A nanobody against a BolA/IbaG family protein

The surface our binder covers is mostly helical, with a little loop at its edge, and it mixes charged, polar and hydrophobic side chains. It belongs to a BolA/IbaG family iron-sulfur metabolism protein from Gammaproteobacteria. Every complex here is a computer model, and every binding outcome is a prediction drawn from those models rather than a measurement.

Here is the target: MDLAQLEAEMRSVLDAETVELQQDGNRLTVRVIAACFVGLNRVKRQQKVYAFLNDFIADGTLHAVSIKALAPEESI

And here is the starting nanobody: QVQLVESGGGLVQAGGSLRLSCAASGSTISDYDMGWYRQAPGKQRELVAVILVNGYPLYADSVEGRSTISSDNAKNTVYLQLSSLKPEDTAVYYCNAEKLPARLGGPPEEYWGQGTQVTVSS

We number residues sequentially along each chain, without an antibody numbering scheme. Each trial changes the best design so far, the incumbent, and is judged against it.

Trial 1. We begin in CDR3 with L100Y. The binder's Leu100 rests against the target's Gln47 and Lys48. L100Y is likely a wash, so the starting design stays. The tyrosine keeps Gln47, gives up Lys48 and hydrogen bonds to the target's Lys44, while some packing between the two chains' Asn54 residues disappears. The gains and losses may simply cancel.

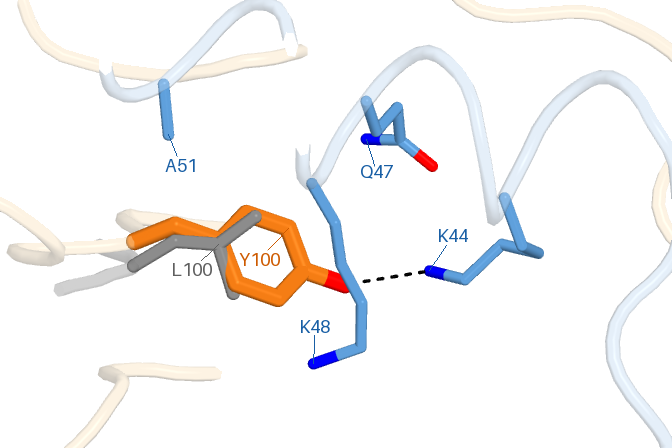
L100Y beside the target's Lys44, Gln47, Lys48 and Ala51, with the old side chain in gray, the new one in orange and target residues in blue. These views use one predicted model apiece and draw its polar contacts as dashes; some don't hold up in repeat predictions, and the text doesn't count them.

Trial 2. Now to CDR2 and Y56I, where the binder's Tyr56 only grazes the target's Tyr50. What Y56I is predicted to produce is much tighter binding, and it joins the incumbent. The isoleucine settles against Tyr50. A compact, branched side chain apparently fits this ring better than a second aromatic does.

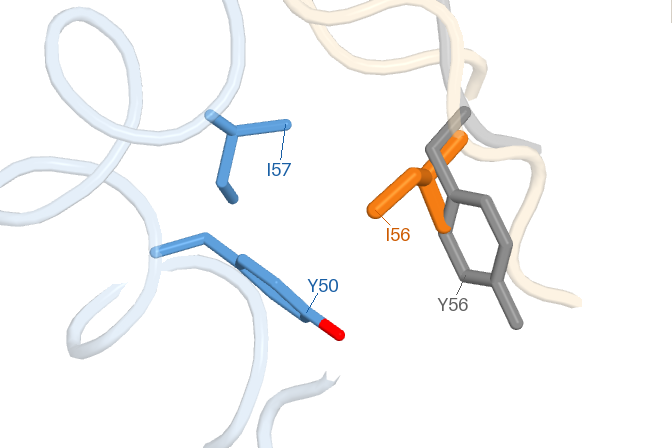
Y56I with the target's Tyr50 and Ile57.

Trial 3. L52I alters a CDR2 leucine that lies against the target's Gln47 and Tyr50. The L52I variant is predicted to bind the target worse, and we keep leucine. Isoleucine holds Tyr50 but loses Gln47. Nearby, the binder's Val50 picks up Gln47 and its Leu58 picks up Gln46, while its Leu47 lets go of Lys44. Since the two side chains are isomers, shape is the likely issue: branching closer to the backbone seems to keep isoleucine from spanning both partners.

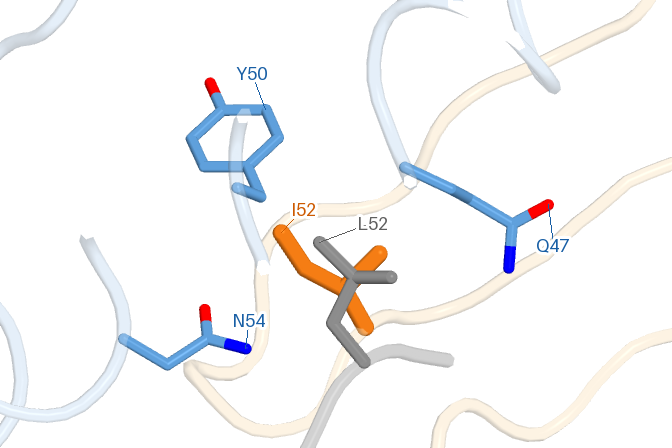
L52I with the target's Gln47, Tyr50 and Asn54.

Trial 4. With L100F we return to the CDR3 leucine that touches the target's Gln47 and Lys48. Introduced into the incumbent, L100F produces a predicted loss in binding, so Leu100 stays. Phenylalanine meets only Gln47. Both rings we have seen here give up Lys48, but this one has no hydroxyl to offer Lys44 in exchange, which may explain the difference.

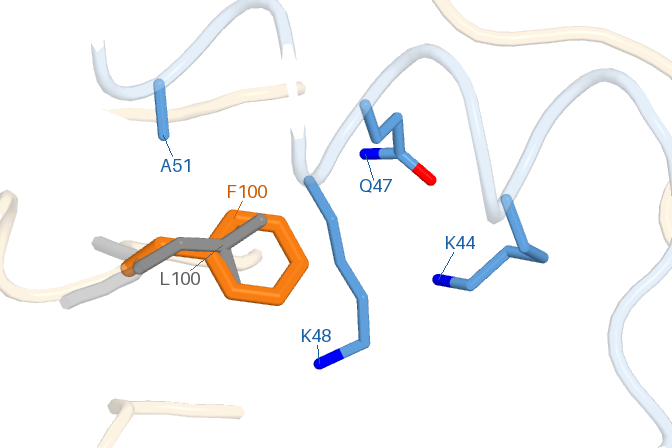
L100F with the target's Lys44, Gln47, Lys48 and Ala51.

Trial 5. D33H takes us to CDR1, where the binder's Asp33 hydrogen bonds to the target's Gln47 and presses against it. This change greatly weakens predicted binding and is dropped. The model cannot place the variant reliably, so we have no new contacts to read. Plausibly a bulkier ring without the negative charge is a poor substitute beside Gln47.

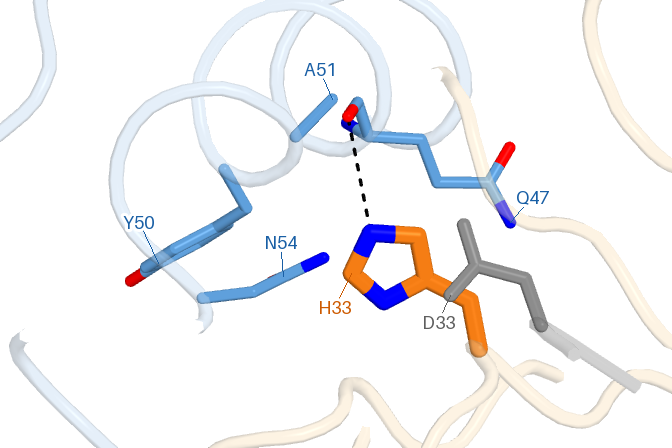
D33H with the target's Gln47, Tyr50, Ala51 and Asn54.

Trial 6. Next is N54V in CDR2. The binder's Asn54 hydrogen bonds to the target's own Asn54, and lies against both that residue and Ile57. With N54V introduced, the predicted affinity rises, and we carry it forward. Valine loses the hydrogen bond but keeps both packing partners. An exposed hydrogen bond competes with water and may be worth little, whereas a nonpolar side chain should suit Ile57.

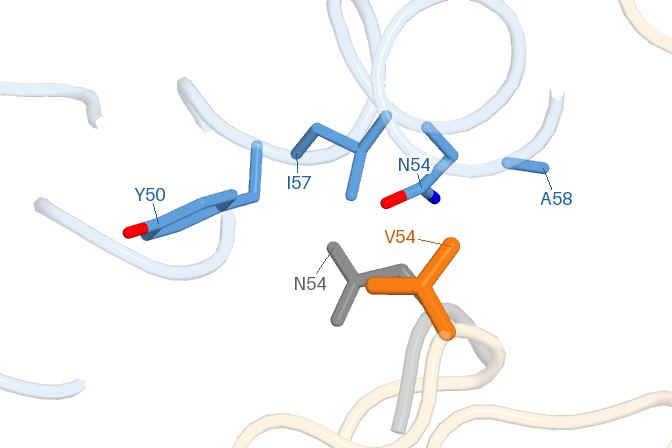
N54V with the target's Tyr50, Asn54, Ile57 and Ala58.

Trial 7. L58F changes a CDR2 leucine nestled among the target's Val43, Gln46 and Tyr50. It is likely a large setback, and the leucine remains. Phenylalanine touches the same residues, so the contacts alone do not explain the result. Perhaps a rigid, flat ring fits the space less comfortably.

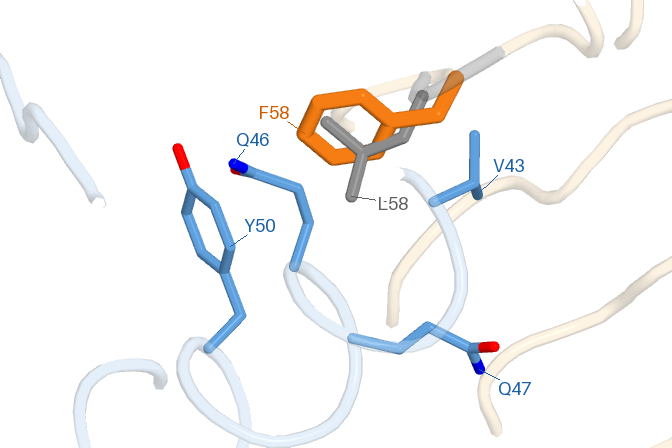
L58F with the target's Val43, Gln46, Gln47 and Tyr50.

Trial 8. For V50H, also in CDR2, we start from a valine that just brushes the target's Val43 and Gln47. What V50H produces in the model is much weaker binding, so we keep Val50. Yet histidine lies against both residues and adds a hydrogen bond to Gln47. Extra contacts can carry a price, here perhaps crowding or the burial of a polar ring.

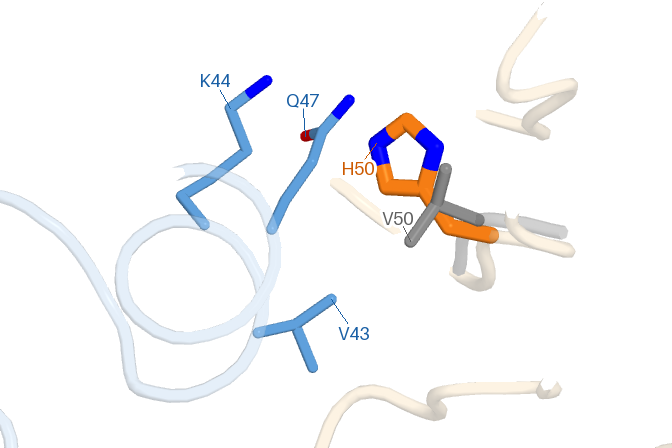
V50H with the target's Val43, Lys44 and Gln47.

Trial 9. P101D replaces a CDR3 proline in faint contact with the target's Val13, Ala51 and Phe52. The P101D variant is expected to bind the target worse, and it is set aside. Aspartate finds no lasting partner, while the binder's Leu100 gains the target's Ala51 and its Arg103 leaves Glu9. A charge may be unwelcome beside this hydrophobic patch, and the loop may miss proline's stiffness.

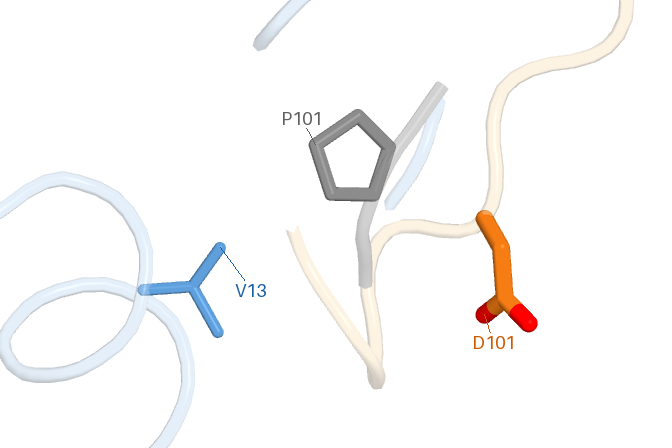
P101D with the target's Val13.

Trial 10. In P57K+R103K, two changes come together. The binder's Pro57, in CDR2, has no consistent contact with the target, and its Arg103, in CDR3, leans on the target's Glu9. Introduced into the incumbent, the pair produces a predicted gain in binding, and both are kept. Lys57 also stays clear of the target, Lys103 just skims Val13, and the binder's Pro101 now sits against Val13. A better seated CDR3 could be the reason, but we cannot credit either change alone.

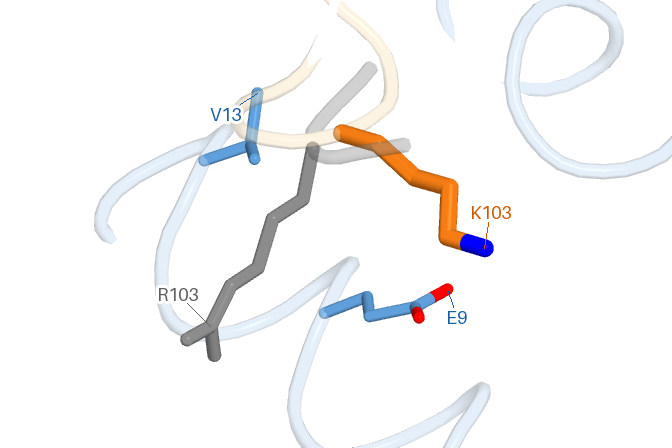
R103K with the target's Glu9 and Val13.

Trial 11. L52E revisits the CDR2 leucine spanning the target's Gln47 and Tyr50. This change sharply weakens binding in the prediction, and Leu52 stays. No trustworthy binding arrangement emerges. Glutamate presumably brings a charge that is costly to bury where leucine offers nonpolar surface.

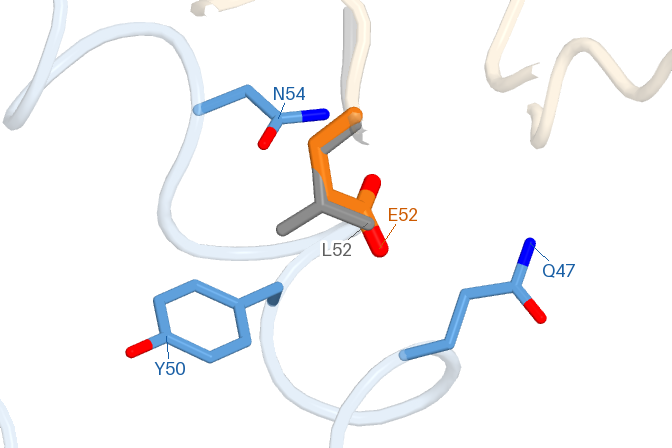
L52E, laid onto the earlier design's pose, with the target's Gln47, Tyr50 and Asn54.

Trial 12. V54I acts on the CDR2 valine that now contacts the target's Asn54 and Ile57. With V54I introduced, the computed affinity holds about steady, so the incumbent keeps valine. Isoleucine has the same partners, although the binder's neighboring Val53 slips off the target's Asn54. The extra carbon seems to buy nothing overall.

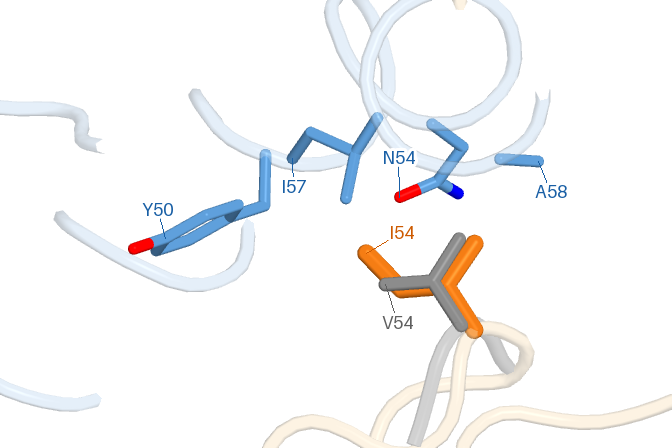
V54I with the target's Tyr50, Asn54, Ile57 and Ala58.

Trial 13. V54G removes the side chain of that same valine, which rests on the target's Asn54 and Ile57. V54G is likely a setback, and it is not retained. Glycine makes no dependable contact, and new packing by the binder's Leu104 on the target's Ser12 and Val13 does not make up the difference. Taken with asparagine and isoleucine, this suggests that the position rewards a modest amount of nonpolar bulk.

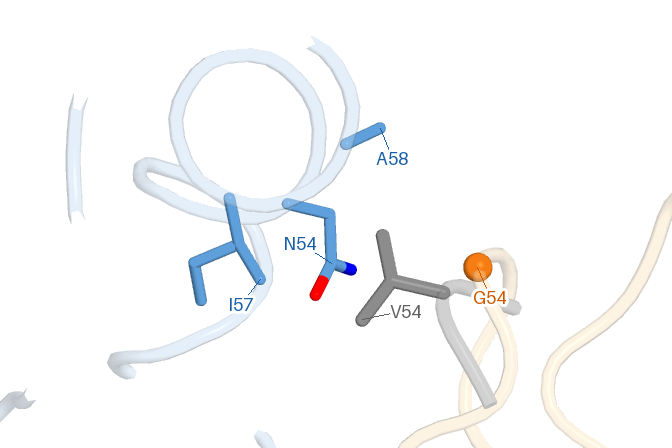
V54G with the target's Asn54, Ile57 and Ala58.

Trial 14. D33S brings us back to the CDR1 aspartate and its hydrogen bond to the target's Gln47. What D33S is expected to produce is far weaker binding, so Asp33 remains. Serine still bonds to Gln47, and the only contact lost is between the binder's Val53 and the target's Asn54, which hardly accounts for so large a drop. Histidine and serine both remove the negative charge, so that charge may matter on a surface carrying several lysines and arginines.

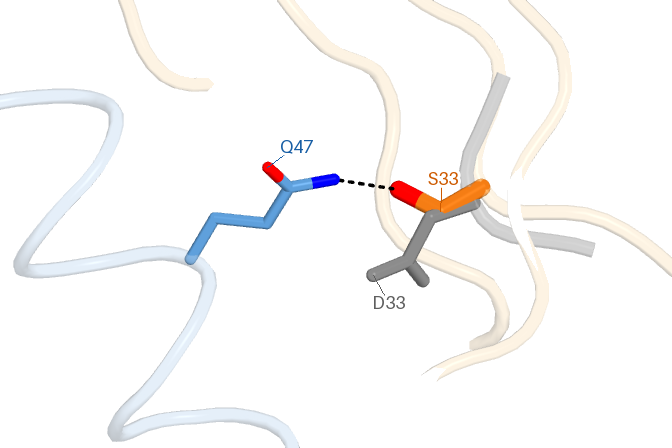
D33S with the target's Gln47.

Trial 15. L52P again changes the CDR2 leucine lying across the target's Gln47 and Tyr50. The L52P variant is predicted to bind the target much worse, and is discarded. The model gives no convincing complex. Proline lacks leucine's reach and may distort the backbone, which fits the idea that this site needs both the shape and the nonpolar character of leucine.

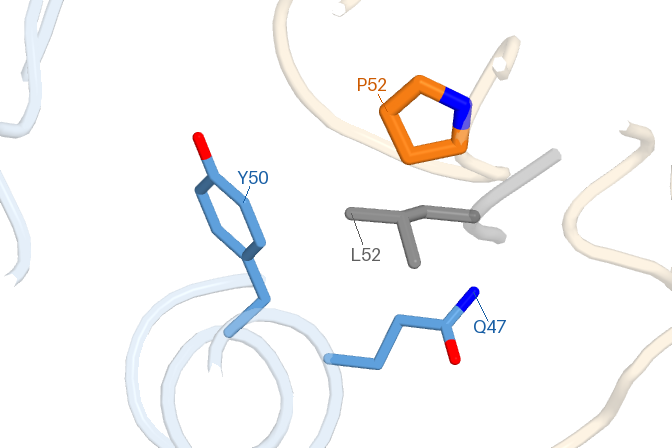
L52P with the target's Gln47 and Tyr50.

Trial 16. L58H+A102Q changes two loops at once. The binder's Leu58, in CDR2, touches the target's Gln46 and Tyr50, and its Ala102, in CDR3, touches Ala51 and Phe52. Introduced into the incumbent, the pair produces a large predicted loss in binding, and neither is kept. We get no reliable placement of the binder. Both changes put polar groups where nonpolar side chains sit, and either or both could be responsible.

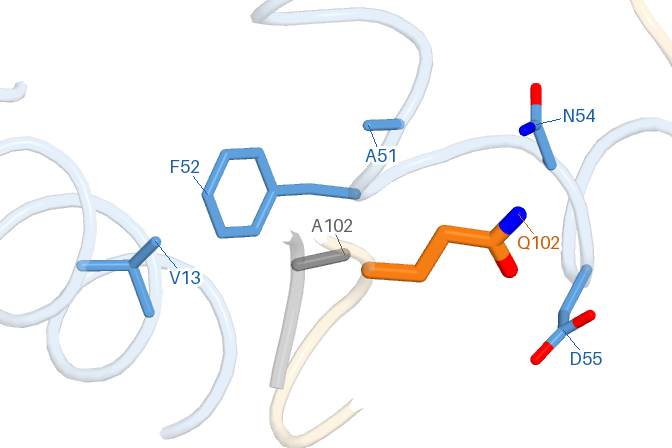
A102Q with the target's Val13, Ala51, Phe52, Asn54 and Asp55.

The best design overall is therefore the one from trial 10, carrying N54V+Y56I+P57K+R103K. It is predicted to bind far better than the starting nanobody, with a confidently modelled interface.

Its sequence is: QVQLVESGGGLVQAGGSLRLSCAASGSTISDYDMGWYRQAPGKQRELVAVILVVGIKLYADSVEGRSTISSDNAKNTVYLQLSSLKPEDTAVYYCNAEKLPAKLGGPPEEYWGQGTQVTVSS

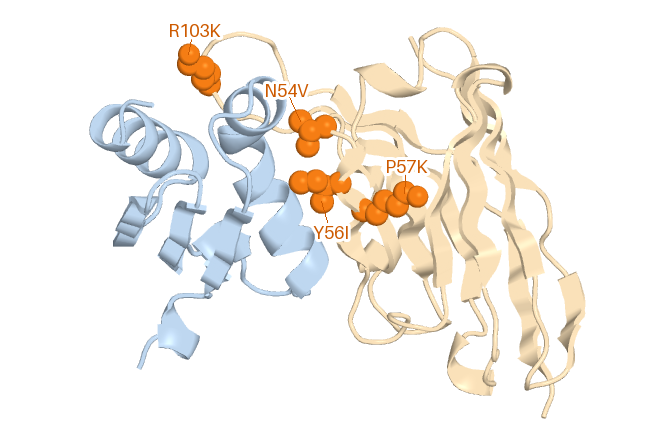
The whole final complex, with the target in pale blue, the binder in pale orange and the side chains that differ from the start as orange spheres.

So what does this target want? The predictions favor aliphatic side chains around its Tyr50 and Ile57: on the binder, leucine at 52 and 58, isoleucine at 56, and valine or isoleucine at 54. In CDR3 they favor keeping Leu100 against the target's Gln47 and Lys48, though tyrosine is tolerated, and Pro101 against Val13. The binder's Ala102 covers the target's Ala51 and Phe52, but is never tested alone.

The polar side of the interface favors the binder's Asp33 facing the target's Gln47. The final model also has the binder's Glu98 bonding to the target's Lys44 and Gln47, its Tyr37 to Lys44, and its Asp61 and Glu64 forming salt bridges with Arg42, although no trial changes these.

As for what to avoid, the predictions go against negative charge at binder positions 52 and 101, phenylalanine at 58 and 100, histidine at 50, glycine at 54, and isoleucine or proline at 52. They also warn against giving up Asp33, even for a residue that keeps its hydrogen bond. On this surface, a well-fitting side chain appears to count for more than an added contact.